# Tuning a nanobody against a DUF427 domain-containing protein

The surface this nanobody covers on its target, a DUF427 domain-containing protein, is made mostly of loops and short stretches of strand, with a helix contributing at one edge. It mixes exposed aromatic and proline rings with polar and charged side chains. All structures and binding outcomes described here come from computation, not from laboratory measurement.

Target sequence: MAKAMWNGQTVAESESFETVEGNIYFPEESVKREFLRPSSTSSSCPWKGQARYFTLLVDGQENPDAAWYYPDPKPAARSVKHHIAFWRGVEVSK

Starting nanobody sequence: QVQLQESGGGLVQAGGSLRLSCAKSGRTYSRFTIGWFRQAPGKEREFVAAIDWNDGSTNYADSVKGRFTILRDKGMNTAYLQMNSLEPEDTAVYYCAAFVMDEDRPGELTFWGQGTQVTVSS

The predicted pose of the binder on its target:
């Protein structure tokens, strides 16, 4: 069971997940979308592809760009398609 | 802010083995992955392998699985690519890369080495 917590709330929880580069990637359907805000941030990884980001907003507190995903991952990272990962102080356990 | 220096390239006969090294220096990041890419003449740069610096987990391109092994030695600040069962198709310039993330700024950054030539003769 993988679990992501921030600001006292569970933001994602799933029995199924992917692990890449030591990051836990949650199935997108297991993430509480009410905590996600759009972000214009993007980044590029030479072997994973273009990353997009969400800001977490939980009980009035923002964590900018604390979630990321690859909408169209490159072949070596195809397993993370439709998955979301967390960083920047989000507590992730499995 | 990360410097990478590859070494260990050279000429090797088909079926042989070679071990590349990538020494890293510079700034420390909260998330740090070392990877290897290669580029043959007239082709695009191709992903080969990556290793997470902290937990040692690895990812490989399908074309090298079972033949190449990526390793790291945290004490020596060095990553390695052990290449076995080499074929002429493995001939390329091999580049080390660092993929970093930092709590201070959003997004992944990539730093590249200058490359080392590997030539596999038949």
């Amino acid at each position: 069971m993988a679990k992501a917590m921030w600001n006292g709330q569970t933001v994602a929880e799933s029995e199924s997940f992917e692990t890449v580069e030591g990051n836990i990637y949650f199935p997108e359907e297991s993430v509480k979308r009410e905590f996600l805000r759009p972000s214009s941030t993007s980044s590029s990884c030479p072997w994973k592809g273009q990353a997009r980001y969400f800001t977490l907003l939980v009980d009035g507190q923002e964590n900018p760009d604390a979630a990321w995903y690859y909408p169209d991952p490159k072949p070596a990272a195809r397993s993370v398609k439709h998955h979301i990962a967390f960083w920047r102080g989000v507590e992730v356990s499995k | 802010q990360v410097q990478l220096q590859e070494s260990g390239g050279g000429l090797v006969q088909a079926g042989g083995s070679l071990r590349l090294s990538c020494a890293k220096s510079g700034r420390t990041y909260s998330r740090f992955t070392i990877g290897w890419f290669r580029q043959a003449p007239g082709k695009e740069r191709e992903f080969v392998a990556a290793i997470d610096w902290n937990d040692g987990s690895t990812n490989y391109a399908d074309s090298v699985k079972g033949r190449f092994t990526i390793l790291r030695d945290k004490g020596m600040n060095t990553a390695y690519l052990q290449m076995n069962s080499l074929e002429p198709e493995d001939t390329a310039v091999y580049y080390c890369a660092a993929f970093v993330m930092d709590e201070d700024r959003p997004g992944e950054l990539t730093f590249w080495g200058q490359g080392t030539q590997v030539t596999v003769s038949s």

Residues are numbered sequentially along each chain, not by an antibody numbering scheme.

In the starting model, the nanobody uses its framework as well as its three complementarity-determining regions (CDRs). CDR1 and CDR2 meet the target around Glu21 and Asn23, while CDR3 extends toward target Lys48, Trp87 and Arg88. Residues from the framework, CDR2 and CDR3 gather around target Pro46 and Trp47.

Each variant carries a single substitution and is compared with the current lead, the best design up to that point. The starting nanobody is the first lead.

## 1. Arg31→Tyr

Arg31, in the nanobody's CDR1, forms a hydrogen bond with target Asn23. This variant replaces its long, flexible, positively charged side chain with an aromatic one.

Predicted binding is much weaker, and the lead keeps arginine. The variant cannot be placed on the target with confidence, so there are no reliable new contacts to inspect. Tyrosine can form hydrogen bonds too, but its rigid ring may be unable to bring the hydroxyl to where arginine's tip reaches.

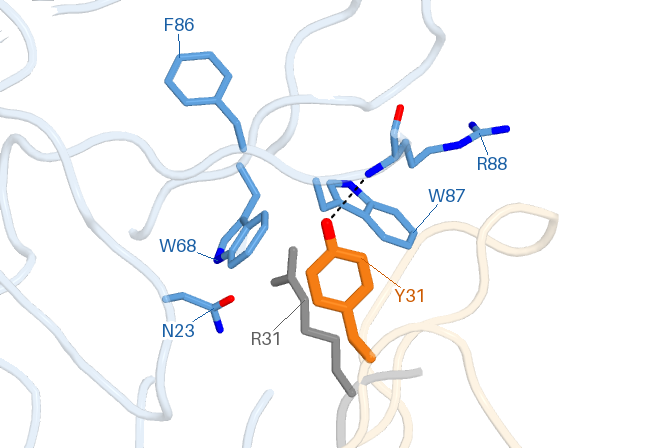
Arg31→Tyr near target Asn23, Trp68, Phe86, Trp87 and Arg88, with the old side chain in gray, the new one in orange and target residues in blue. Here and below, any dashes link polar atoms that lie close in one sampled model; only those that persist from model to model count as bonds in the text.

## 2. Asp52→Asn

Asp52 in CDR2 rests against target Glu21. Asparagine has nearly the same shape but carries a neutral amide in place of the carboxylate.

The substitution is predicted to strengthen binding, and this variant becomes the current lead. Asn52 keeps the contact with Glu21 and adds a hydrogen bond to its backbone. A plausible reading is that aspartate, with its charge held on a very short side chain, is an awkward neighbor for Glu21, and that the amide eases the fit.

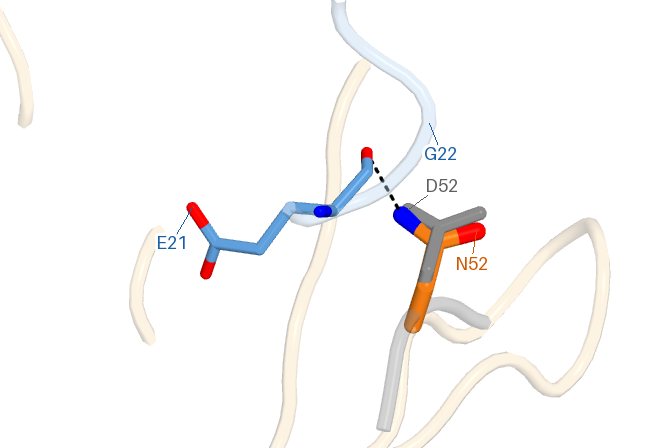
Asp52→Asn beside target Glu21 and Gly22.

## 3. Phe99→Met

Phe99 in CDR3 lies against the rings of target Pro46 and Trp47. Methionine is also hydrophobic, but it is unbranched and flexible.

This variant is predicted to bind more tightly, so Met99 is carried forward alongside Asn52. Methionine touches the same target residues, while elsewhere the nanobody's Glu103 stops packing against target Arg88. The contacts alone do not explain the gain. Methionine may mold itself around the proline and tryptophan more comfortably than a rigid phenyl ring can.

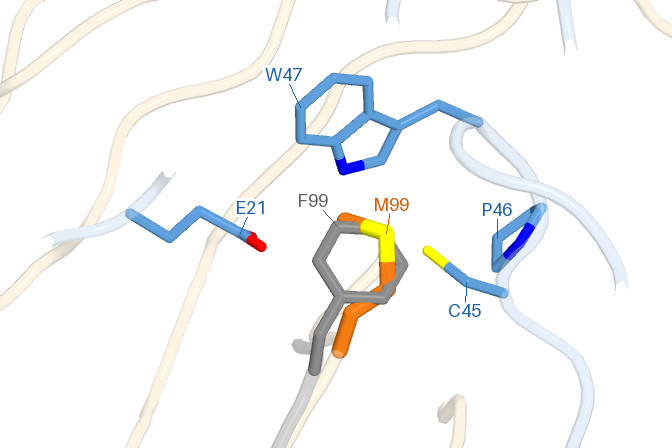
Phe99→Met with target Glu21, Cys45, Pro46 and Trp47.

## 4. Asn52→Glu

The lead's Asn52 contacts target Glu21 and hydrogen-bonds to its backbone. Glutamate restores a negative charge at this CDR2 position, on a side chain one carbon longer than the original aspartate.

Predicted binding is improved, and Glu52 replaces Asn52 in the current lead. The new residue still lies against Glu21, but the hydrogen bond is gone. Elsewhere, nanobody Lys65 comes near the similarly charged target Arg78, and nanobody Glu103 loses a backbone hydrogen bond to target Arg88.

None of these changes accounts for a gain, and neither a neutral charge nor the hydrogen bond appears to be required at position 52. Perhaps the longer chain keeps the contact while letting its carboxylate turn away from the target's.

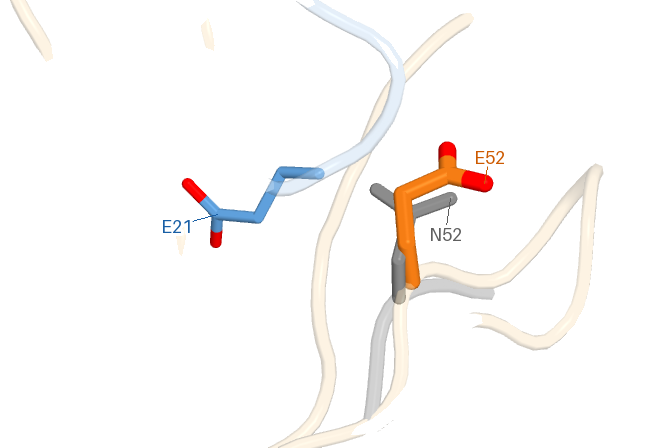
Asn52→Glu next to target Glu21.

## 5. Gly107→Ser

Gly107 in CDR3 makes only glancing contact with target Ser43 and Tyr53. Serine adds a small polar side chain and restricts the backbone somewhat.

Predicted binding is essentially unchanged, and the lead retains glycine. Ser107 brushes the same residues and also target Trp87. There seems to be room for a small side chain here, but the hydroxyl finds no partner that would reward it.

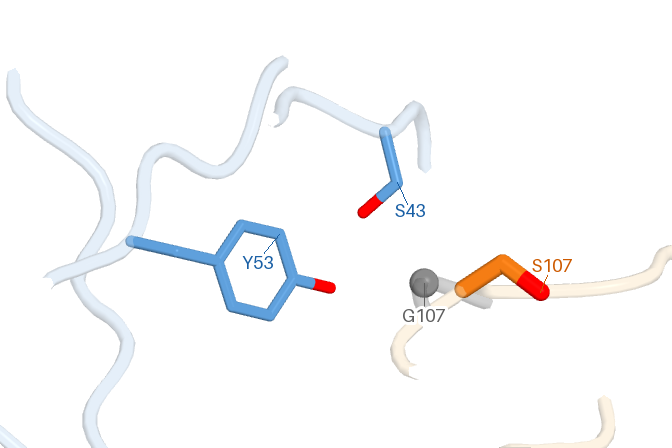
Gly107→Ser near target Ser43 and Tyr53.

## 6. Thr33→Leu

Thr33 in CDR1 forms a hydrogen bond with target Glu21. Leucine is larger and has no polar group in its side chain.

The change is predicted to destabilize the complex severely, so Thr33 stays. Modelling yields no dependable binding arrangement for this variant. The likely problem is that Glu21 loses a hydrogen-bond donor and gains a bulky, greasy neighbor. Covering a carboxylate without offering it a partner is generally costly.

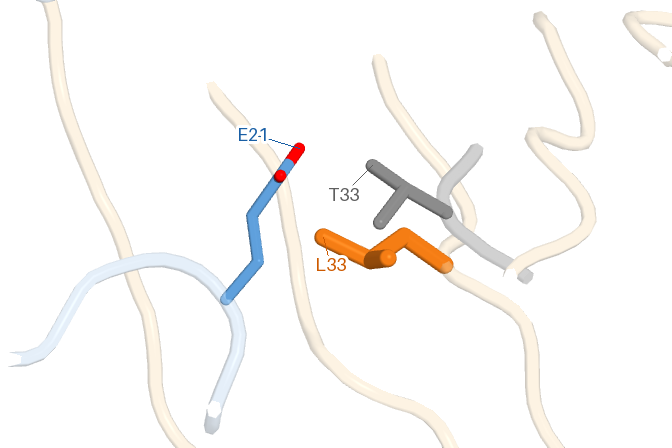
Thr33→Leu facing target Glu21.

## 7. Asn59→Val

Asn59 in CDR2 sits against target Trp47. Valine is similarly compact, but nonpolar and branched close to the backbone.

This variant is predicted to bind about as tightly as the current lead, which keeps Asn59. Valine preserves the contact with Trp47. That suggests the amide is dispensable, and that a compact side chain can cover this part of the tryptophan whether it is polar or not.

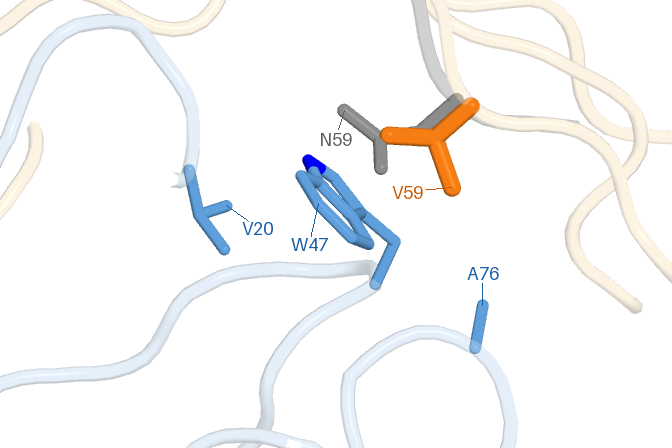
Asn59→Val with target Val20, Trp47 and Ala76.

## 8. Met101→Arg

Met101 in CDR3 lies against target Trp68 and Trp87 in the starting model, but it has no consistent target contact in the current lead. Arginine offers a longer reach and a charged, hydrogen-bonding tip.

Predicted binding stays about the same, and methionine is retained. Yet the interface looks richer: Arg101 hydrogen-bonds to target Tyr53 and Tyr70 and packs against Trp68 and Trp87. Nanobody Glu108 also gains hydrogen bonds to target Ser43 and Tyr70. The cost of stripping water from arginine and fixing its flexible chain may cancel these gains. Extra contacts in a model need not mean stronger predicted binding.

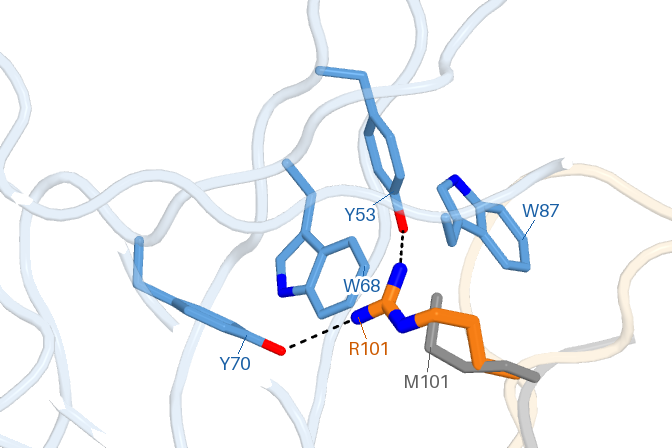
Met101→Arg among target Tyr53, Trp68, Tyr70 and Trp87.

## 9. Glu108→Thr

Glu108 in CDR3 forms a salt bridge with target Lys48 and contacts Cys45, but it also sits near the negative charge of target Glu21. Threonine is shorter and neutral.

The substitution leaves predicted binding largely unchanged and is not adopted. Thr108 gives up glutamate's contacts and instead hydrogen-bonds to the backbone of target Ser44. This looks like an even trade, with the lost salt bridge offset by the new bond and by relief from repulsion.

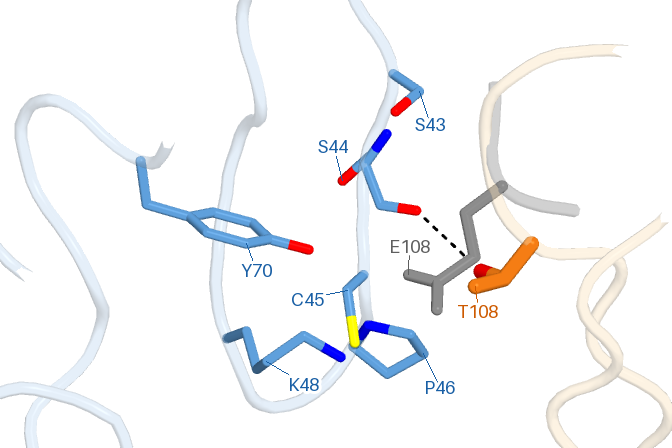
Glu108→Thr near target Ser43, Ser44, Cys45, Pro46, Lys48 and Tyr70.

## 10. Ser57→Ile

Ser57 in CDR2 just grazes target Glu21 and Gly22. Isoleucine puts a larger, hydrophobic side chain at this edge of the interface.

The variant is predicted to bind more weakly, and serine remains in the lead. Ile57 reaches target Thr19 as well, but all its contacts are faint. Elsewhere, nanobody Lys65 is no longer close to target Arg78. The added bulk may fit poorly against this polar stretch of the target, where it finds no hydrophobic pocket to fill.

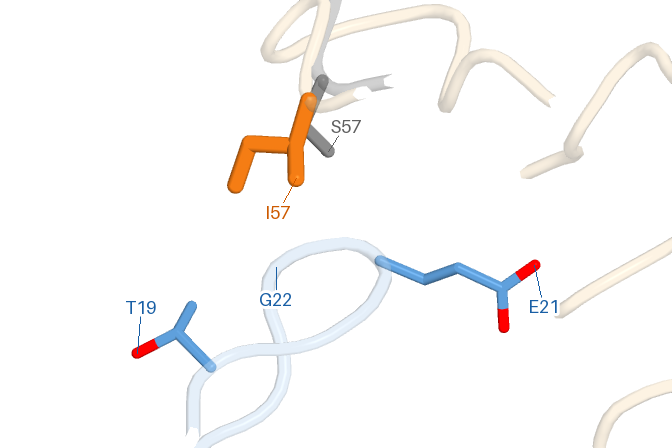
Ser57→Ile beside target Thr19, Glu21 and Gly22.

## 11. Thr33→Met

This variant returns to Thr33 of CDR1 and its hydrogen bond with target Glu21. Methionine is nonpolar like leucine, but more adaptable in shape.

Predicted binding is sharply reduced, and the lead again keeps threonine. Met33 packs against target Glu21 and Trp47, but the hydrogen bond is lost. Flexibility and added hydrophobic contact apparently cannot make up for replacing a small donor with a larger nonpolar group next to the carboxylate.

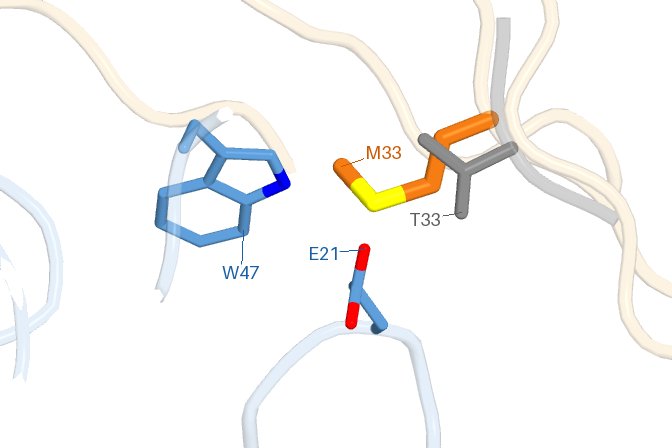
Thr33→Met with target Glu21 and Trp47.

## 12. Asn59→Leu

Asn59, the CDR2 residue resting on target Trp47, now becomes leucine, which is one carbon longer than the valine tried earlier.

This substitution is predicted to weaken binding greatly and is set aside. Leu59 still contacts Trp47, so the contacts offer no clear explanation. Since valine is tolerated, hydrophobicity alone is unlikely to be the cause. Leucine's bulkier forked end may simply crowd a space that asparagine and valine both fit.

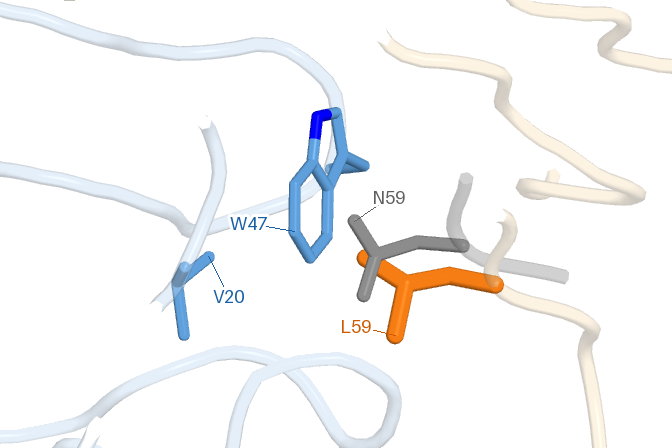
Asn59→Leu near target Val20 and Trp47.

## 13. Asp102→Glu

Asp102 in CDR3 has only a marginal contact with target Trp87. Glutamate keeps the charge and lengthens the side chain by one carbon.

Predicted binding is stronger, and Glu102 joins Glu52 and Met99 in the current lead. The new side chain still hardly reaches Trp87, but nearby nanobody Asp104 gains a backbone hydrogen bond to target Arg88. The benefit may therefore be indirect, arising from a shift in how the CDR3 loop lies against the target.

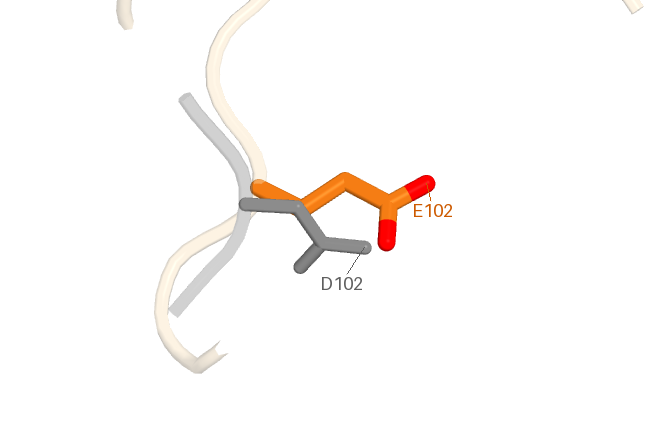
Asp102→Glu, with no target residue close enough to be drawn.

## 14. Ser57→His

Ser57, lightly touching target Glu21 and Gly22 from CDR2, is replaced by histidine. This side chain is also larger than serine, but unlike isoleucine it can form hydrogen bonds.

Predicted binding is weaker, so the lead keeps serine. His57 does form a hydrogen bond with the backbone of target Thr19, but that is not enough. With both a polar and a nonpolar replacement faring worse, size seems the more likely constraint here.

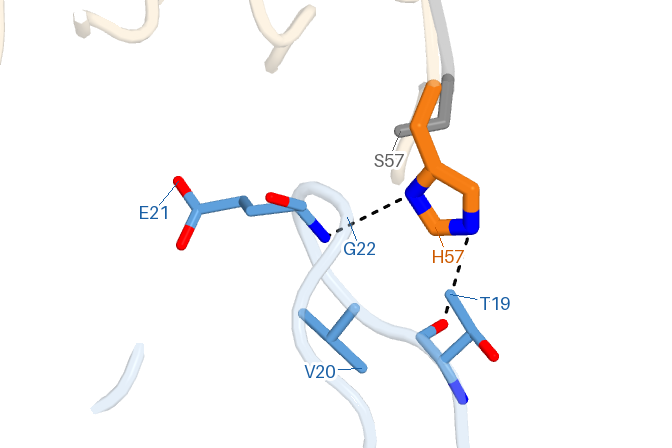
Ser57→His alongside target Thr19, Val20, Glu21 and Gly22.

## 15. Thr33→Leu

Leucine is tried again at CDR1 position 33, this time in the lead that carries Glu102. Threonine still hydrogen-bonds to target Glu21 in this background.

Once more the substitution is predicted to destabilize the complex strongly, and it is dropped. As before, no trustworthy model of the bound variant emerges. The repeat suggests a local mismatch with Glu21 that the change in CDR3 does nothing to relieve.

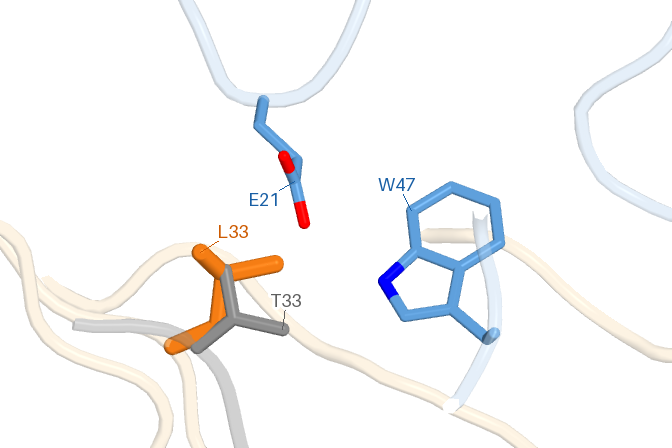
Thr33→Leu with target Glu21 and Trp47.

## 16. Glu52→Asp

Glu52 in CDR2 lies against target Glu21. Shortening it to aspartate restores the starting residue while leaving Met99 and Glu102 in place.

The reversion is predicted to weaken binding, and Glu52 stays. Asp52 also contacts Glu21, so the contacts do not distinguish them. Because their charge is the same, the result points to length and geometry. It fits the idea that aspartate has less freedom to steer its carboxylate away from Glu21.

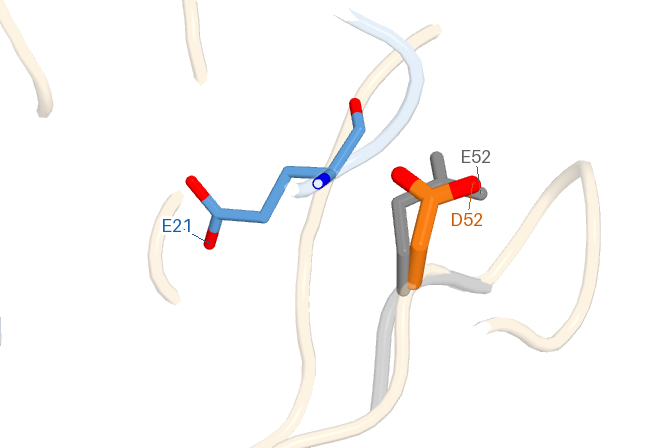
Glu52→Asp against target Glu21.

## 17. Thr33→Ser

Thr33, the CDR1 hydrogen-bond partner of target Glu21, becomes serine. This removes a methyl group and keeps the hydroxyl.

Predicted binding shows no meaningful change, and the lead remains as it is. Ser33 maintains the hydrogen bond to Glu21. Set beside the leucine and methionine variants, this suggests that a small side chain bearing a hydroxyl is what counts, while the methyl group contributes little.

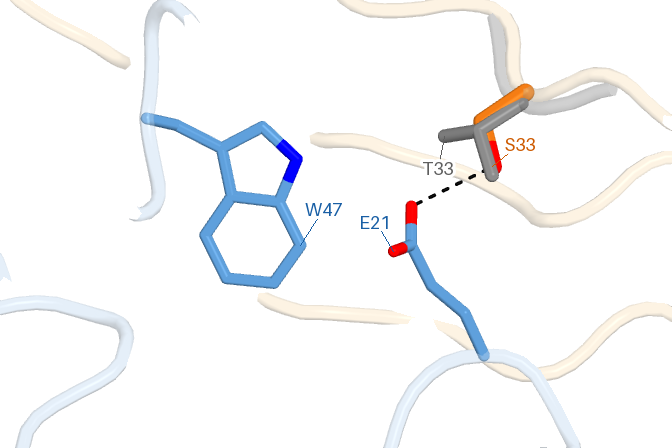
Thr33→Ser near target Glu21 and Trp47.

## The resulting design

The best design overall is the lead established by variant 13, which differs from the starting nanobody by Asp52→Glu/Phe99→Met/Asp102→Glu. It is predicted to bind much more tightly than the start, and its interface is modelled with confidence.

Final nanobody sequence: QVQLQESGGGLVQAGGSLRLSCAKSGRTYSRFTIGWFRQAPGKEREFVAAIEWNDGSTNYADSVKGRFTILRDKGMNTAYLQMNSLEPEDTAVYYCAAMVMEEDRPGELTFWGQGTQVTVSS

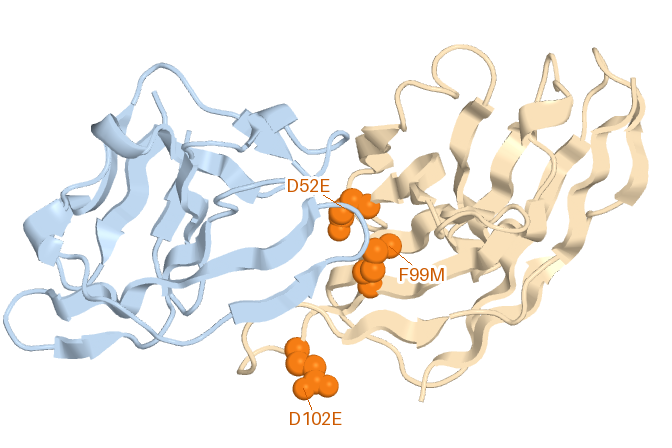
The final complex, with the target in pale blue, the nanobody in pale orange and the side chains that differ from the start as orange spheres.

## What this target wants from a binder

The predictions favor a close-fitting, mostly hydrophobic cradle for target Pro46 and Trp47. The nanobody supplies it with Phe37, Phe47, Ala50, Asn59, Met99, Thr110 and Trp112, of which only positions 59 and 99 are varied here. Flexible methionine is preferred to phenylalanine at 99, and position 59 accepts asparagine or valine but not leucine.

Around target Glu21 and Asn23, the models favor precise polar partners: arginine at nanobody position 31 and a small hydroxyl-bearing residue, threonine or serine, at 33. Glutamate does best at 52, followed by asparagine and then aspartate, and serine is preferred to larger residues at 57.

The rest of CDR3 appears more forgiving. Glutamate is favored at 102, probably through the loop's backbone contact with target Arg88, while the substitutions tried at 101, 107 and 108 make little difference. Nanobody Pro106, against target Thr41, Tyr53 and Trp87, and the salt bridge from nanobody Asp62 to target Arg78 also feature in the final model but remain untested.

Above all, the predictions argue against larger nonpolar residues at 33, tyrosine at 31, leucine at 59 and added bulk at 57. They reward modest changes in side-chain length and flexibility more than the addition of new contacts.